# Designing a nanobody against a Permianibacter acyl carrier protein phosphodiesterase

The site on this Permianibacter acyl carrier protein phosphodiesterase is mostly helical and chemically mixed, with small and hydrophobic side chains among polar and charged ones. A binder has to cover the nonpolar patches without stranding polar groups that would otherwise be satisfied by water. All structures and binding outcomes here are computed, and none is measured.

Target sequence: MNYLAHCCLVPATPEALAGSLLGDVIHGPDLSHLPAEIERAVRLHRFVDRWTDEHPENLAARSLFKPPLRRFAGIIIDMAYDHFLARNFAALEDRNLLAFSAQVYAALHQYQSLAPARGQARLRYIIDTDLLNQYWHWPSVQKALRGIGSRFSRPTPLTTHVDEITPLLPTLDEHFQRFYPALKIEAAKQWHKLGA

Starting nanobody: QVQLVESGGGSVQPGESLRLSCQASGRISSLLAMAWYRQAPGKQRELVARIMNSGATNYGDSAWGRFTISRDNTRNTVYLQMTSLNVEDTAVYYCNGAKIPAANPNYVDEYWGRGTQVTVSS

Co-folded model of the target and the binder:
Amino acid sequence: MNYLAHCCLVPATPEALAGSLLGDVIHGPDLSHLPAEIERAVRLHRFVDRWTDEHPENLAARSLFKPPLRRFAGIIIDMAYDHFLARNFAALEDRNLLAFSAQVYAALHQYQSLAPARGQARLRYIIDTDLLNQYWHWPSVQKALRGIGSRFSRPTPLTTHVDEITPLLPTLDEHFQRFYPALKIEAAKQWHKLGA
Amino acid sequence: QVQLVESGGGSVQPGESLRLSCQASGRISSLLAMAWYRQAPGKQRELVARIMNSGATNYGDSAWGRFTISRDNTRNTVYLQMTSLNVEDTAVYYCNGAKIPAANPNYVDEYWGRGTQVTVSS
């Protein structure tokens, strides 16, 4: 899952919201230096990514991609799922996306110093660009995918084939609509286990 | 209460440009976001463009590449520069402001202008 989905799977406390994104930038098995609820959210983030990667819906969704895009299917699906979540946020989350993103950015501001310096730059980018709201618009997702592709020294499918993803969106959305409710249930169970 | 007043609407031919203005009665820098919405006859109101208090911008599908939102905090004004207009852009355009109420951070208070008509006809 990508940034927006991870934030939605934790309680809306400053520690849990910050921890849900710190999971992208804090690595390794030793989390003992983190406040307890932040550690709990980082552990949930890791569980969510593993559970998502192994889930039959997402294995099926990955199979929609052919060479040369196939090796990027994971990141494409993660970003497409944030797009579908953002566009359906009121229906799926029963809350306002602008208000929710503001809560997340405030939490990141408070706790971003727990990340290493490279991680802090990544979290600041999320805040400064309003990234959680950018992905409701598909051309913004395409631009972001091209940006990731431009980091390679030679042309990649993410710079040359990104328009080929657009016809897949209806099918990817069907996979998302079946997957996301199951993920919410499983993440809630795992969250409870992590606090026990 | 924030009052919002739109101006700059009118009738134009396809391919022409218009600039809409929205003046606020209060400081727009204190709002979470300012936006332009539009509603064509028989359609739901849709987002055209949003500008956050940070300066970040978001555009609706119909506006992408043709419209630009901007703001001037000293004049308490937000603008929509529309170019390459076509008949499908005919709608009432509404200015919108959003603020997070102190009592409920999961909600926004929204402020709406009365709207300004844009008509594109050949």

Residues are numbered sequentially along each chain, not by an antibody scheme. The starting nanobody has no reliable predicted pose.

## 1. I100F

The binder with I100F, in CDR3, is predicted to underperform the starting design. Phenylalanine offers more hydrophobic surface, but neither version docks convincingly, so contacts cannot explain the result.

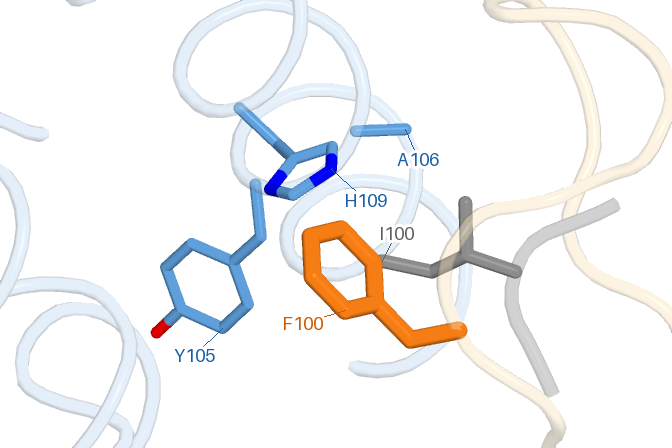
I100F near target Y105, A106 and H109, with the old binder overlaid on the new pose (old side chain gray, new orange, target residues blue). These views use one predicted model apiece and draw its polar contacts as dashes; only those that persist from model to model count as bonds in the text.

## 2. I100D

Versus the starting design, the I100D variant is probably the weaker binder. A carboxylate replaces the hydrophobic side chain, and the pose remains uncertain.

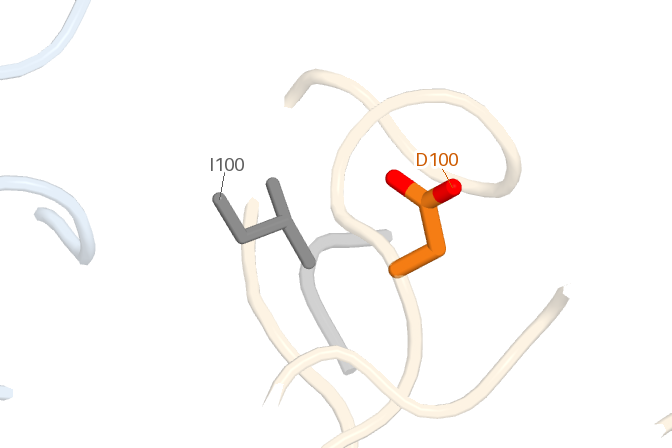
I100D, with the old binder overlaid on the new pose and no target residue near enough to draw.

## 3. R50Y

With R50Y, in CDR2, predicted affinity falls. The substitution trades a positive charge for an aromatic ring, but no dependable pose shows what either touches.

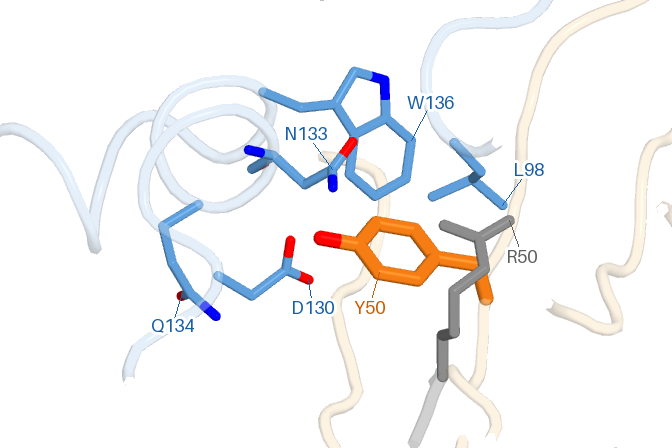
R50Y with target L98, D130, N133, Q134 and W136.

## 4. P105S

In the presence of P105S, modelled binding appears diminished. Removing proline may loosen CDR3, though this is a guess while the binder's placement is unresolved.

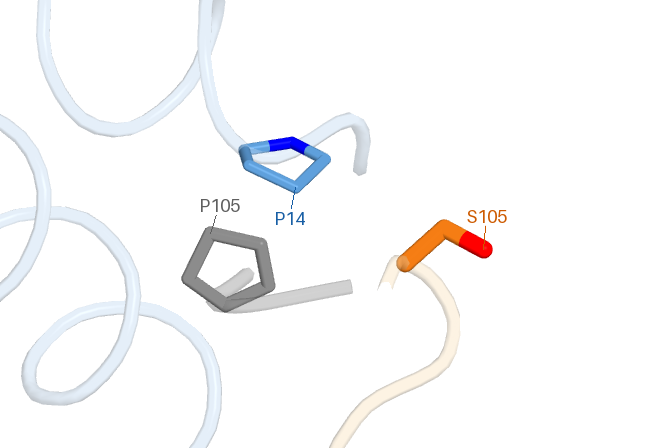
P105S near target P14, with the old binder overlaid on the new pose.

## 5. L32E

L32E is predicted to compromise binding. It puts a charge at a hydrophobic CDR1 position, again without a trustworthy pose. The starting sequence remains the best design so far.

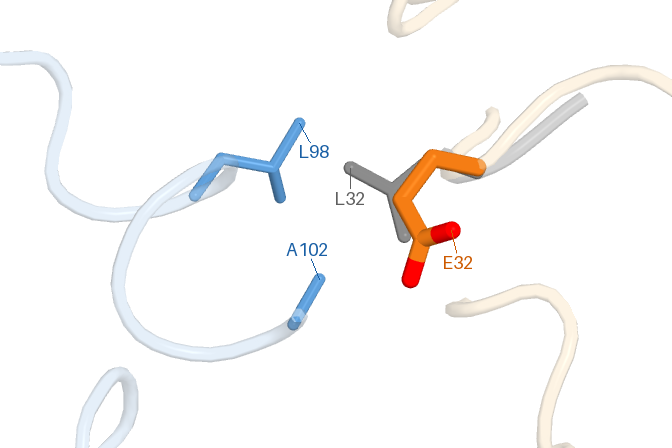
L32E with target L98 and A102.

## 6. N58L

The binder with N58L is predicted to outbind the starting design. Where the asparagine had no settled placement, this CDR2 leucine rests against target Q134. A nonpolar side chain plausibly covers the glutamine's methylene groups at a lower cost in shed water. N58L is carried forward.

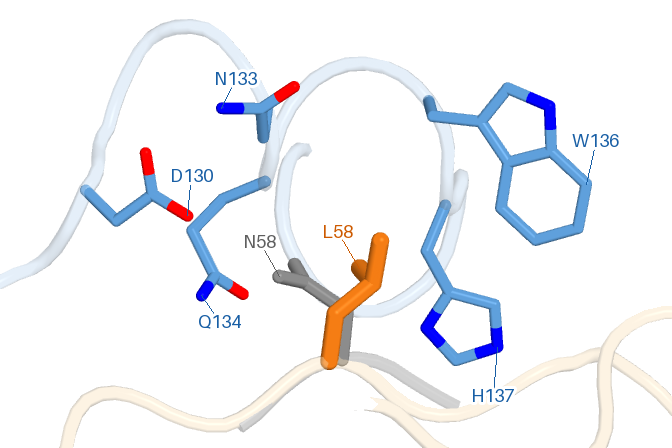
N58L with target D130, N133, Q134, W136 and H137.

## 7. I100F with L58 in place

Versus the best design so far, the I100F variant is probably a much stronger binder. The isoleucine only grazes target A102, whereas the phenylalanine lies against Y105, A106 and H109, a helical surface that likely suits a broad, flat ring.

The pose also shifts. Binder L32, R50 and M52 leave target L98, and framework L47 takes their place. Binder R50 forms a salt bridge with target D130, and binder S54 hydrogen-bonds to the backbone of target D128. The gain may belong to this whole rearrangement. The same substitution scores as a predicted loss in design 1, so its benefit seems to depend on L58. I100F is kept.

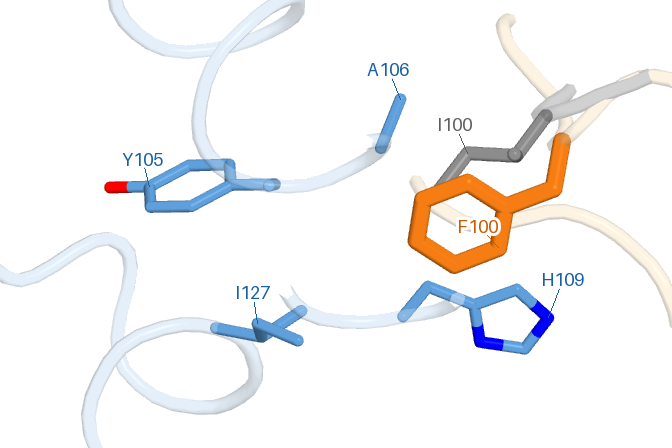
I100F with target Y105, A106, H109 and I127, with the old binder overlaid on the new pose.

## 8. Y107R

With Y107R, in CDR3, predicted affinity rises. Both side chains merely brush target A106, and binder P105 loses contact with target Q110, so the contacts do not account for the gain. A flexible, charged residue may suit this marginal position better than a ring. Y107R is retained.

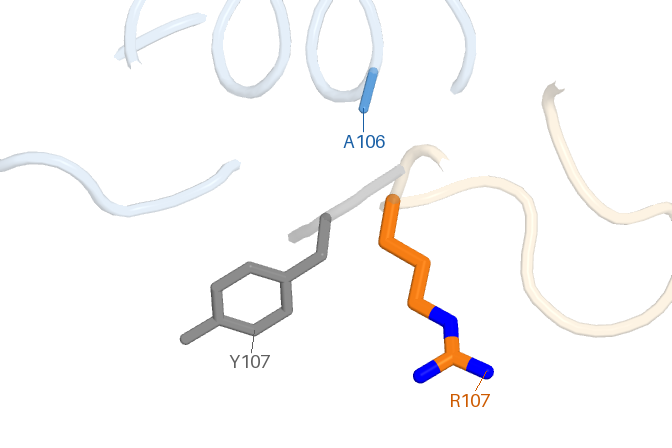
Y107R beside target A106.

## 9. F100Y

In the presence of F100Y, modelled binding appears sharply diminished. The ring stays on target Y105 and A106 but loses H109 and I127, while binder P105 regains target Q110. The added hydroxyl probably crowds the site or is buried without a partner. F100 stays.

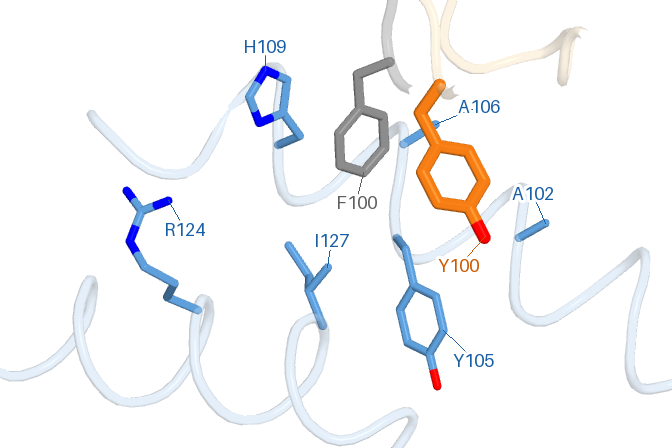
F100Y with target A102, Y105, A106, H109, R124 and I127.

## 10. R107F

R107F is predicted to weaken binding. The arginine's light touch on target A106 gives way to no consistent contact, and binder F100 slips off target I127. Both aromatics tried here trail arginine, which suggests that a ring finds little to pack against. R107 stays.

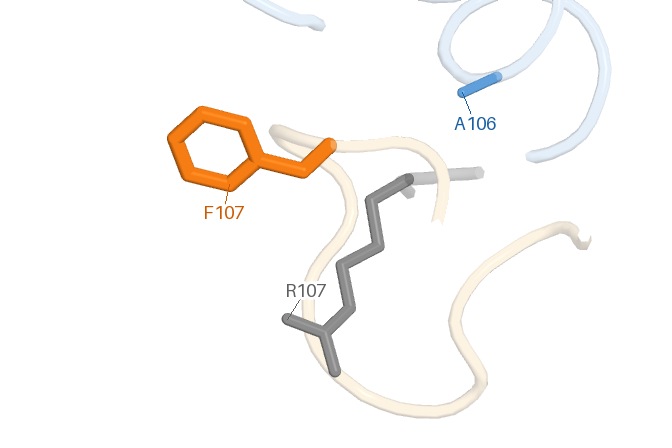
R107F beside target A106.

## 11. Y59S

The binder with Y59S is predicted to roughly match the best design so far. This CDR2 residue hydrogen-bonds to target H137 through its own backbone before and after, which may be why the ring is dispensable. Elsewhere, binder P105 gains target Q110 and binder F100 loses target I127. Y59S is not adopted.

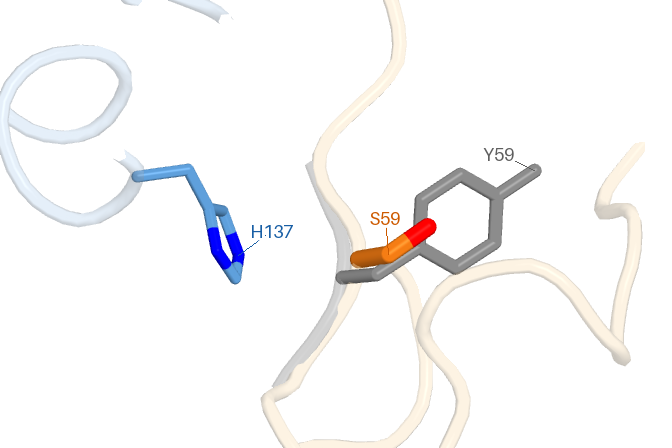
Y59S beside target H137.

## 12. V108L

Versus the best design so far, the V108L variant is probably the stronger binder. The CDR3 valine contacts target A102, while leucine spans both A102 and A106. Alanines leave room on a helix face that the longer side chain likely fills. Binder F100 gives up target Y105 and A106, and binder L32 picks up target I127. V108L is carried forward.

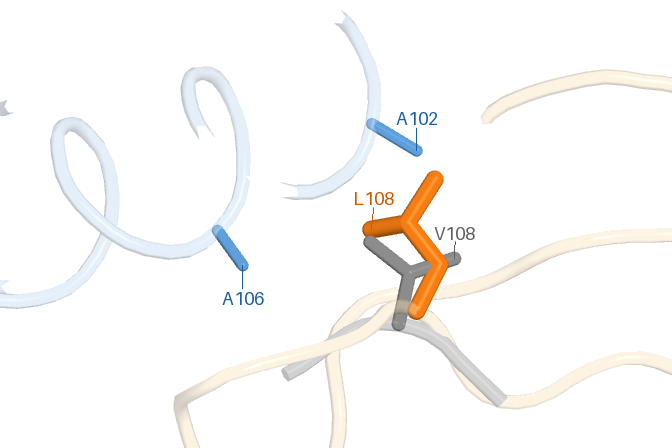
V108L with target A102 and A106.

## 13. S54H

With S54H, in CDR2, predicted affinity falls steeply. Histidine still touches and hydrogen-bonds to target D128, but serine's bond to that residue's backbone is gone. A small hydroxyl can probably approach the main chain where an imidazole cannot. Binder N106 also loses target P14. New contacts from binder M52 to target D128, and from binder F100 to target Y105 and A106, do not compensate. S54 stays.

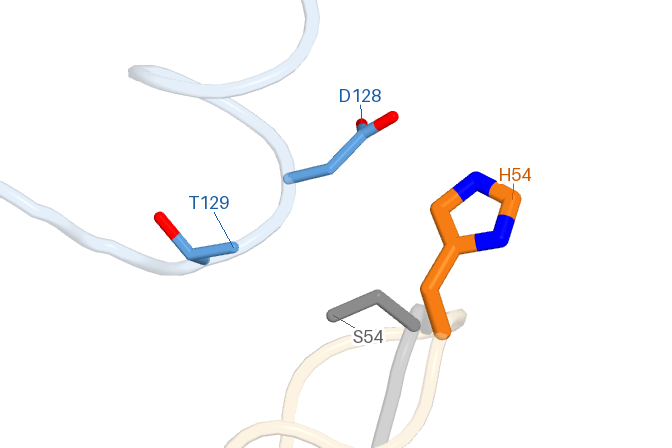
S54H with target D128 and T129.

## 14. F100Q

In the presence of F100Q, modelled binding appears greatly diminished. Packing against target H109 and I127 is replaced by a hydrogen bond to the backbone of target A99, and the pose moves. Binder L32 leaves target I127 for L98 and A102, binder M52 replaces L47 on target L98, and binder R50 loses its salt bridge. This resembles the arrangement before design 7, suggesting that the phenyl ring holds the newer pose in place. F100 stays.

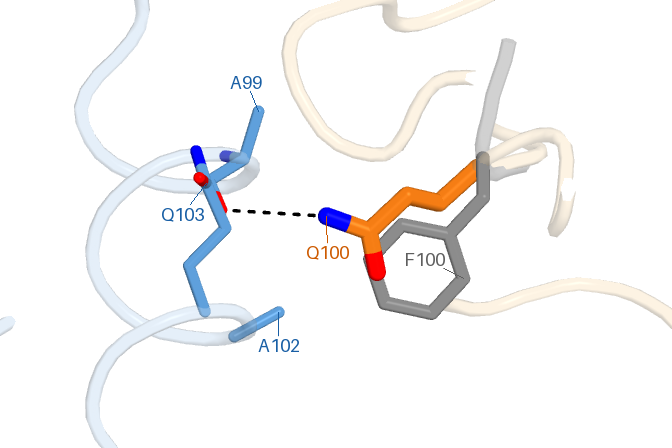
F100Q with target A99, A102 and Q103, with the old binder overlaid on the new pose.

## 15. A56Y

A56Y, in CDR2, is predicted to compromise binding severely. Both residues sit against target T129, and binder F100 even regains target Y105 and A106, so the contacts leave the drop unexplained. Tyrosine may be too bulky for so close an approach. A56 stays.

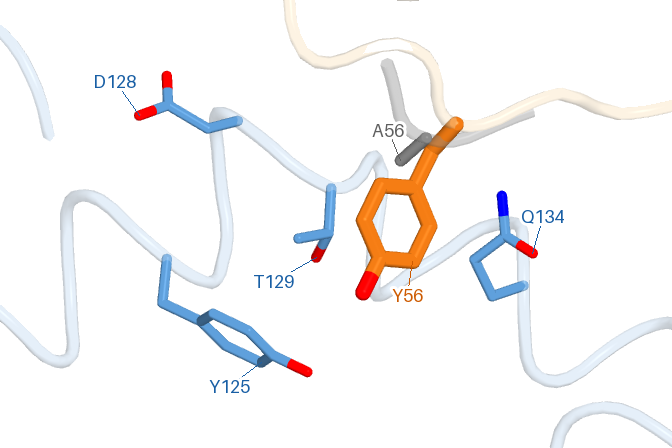
A56Y with target Y125, D128, T129 and Q134.

## 16. R50H

The binder with R50H is predicted to fall far short of the best design so far. Arginine forms a salt bridge with target D130, whereas the histidine variant has no reliable pose. Histidine is shorter and mostly uncharged at neutral pH, so it probably cannot sustain that pairing. R50 stays.

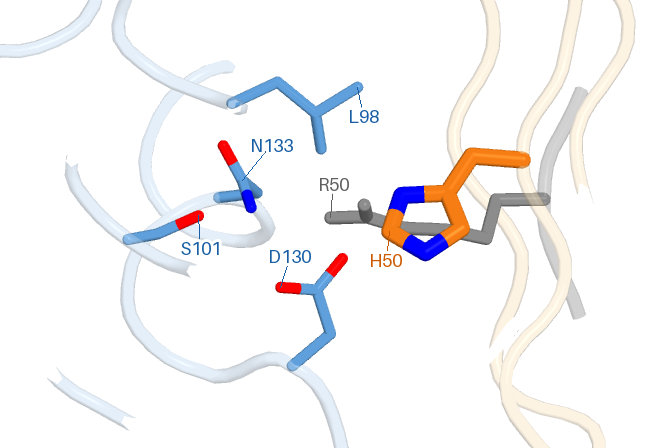
R50H with target L98, S101, D130 and N133.

## The best design overall

Design 12 is the best overall, combining N58L, I100F, Y107R and V108L. It is predicted to bind far better than the starting nanobody, with a confidently modelled interface.

Final sequence: QVQLVESGGGSVQPGESLRLSCQASGRISSLLAMAWYRQAPGKQRELVARIMNSGATLYGDSAWGRFTISRDNTRNTVYLQMTSLNVEDTAVYYCNGAKFPAANPNRLDEYWGRGTQVTVSS

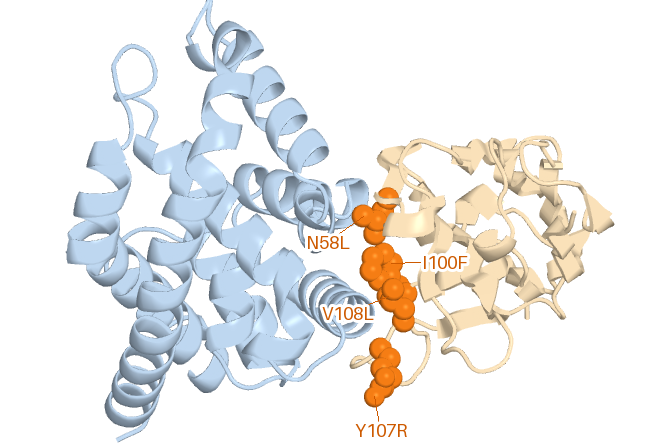
The final complex, with the target pale blue, the binder pale orange and side chains that differ from the start as orange spheres.

## What this target wants from a binder

The predictions favor nonpolar CDR3 side chains on the target's helices: phenylalanine at binder position 100, against H109 and I127, and leucine at 108, across A102 and A106. At the barely engaged position 107, they prefer arginine to an aromatic ring.

In CDR2, they favor arginine at 50 to pair with target D130, serine at 54 to reach the D128 backbone, and a small residue at 56 against T129. Leucine is favored at 58, where it finally rests on target N133. Binder T57 and Y59 use their backbones to hydrogen-bond to target Q134 and H137, and position 59 tolerates serine.

Binder L32 on target I127 and binder P105 on target Q110 add packing. The framework also takes part, though it is untested here: binder L47 meets target L98, binder D61 pairs with target R87 and hydrogen-bonds to W136, and binder W64 covers target H137 and P139.

The predictions argue against polar groups at 100, even a single hydroxyl, against bulky rings at 54 or 56, and against removing the charge at 50. They also suggest retesting a substitution rejected while the pose is uncertain, once the binder has begun to settle.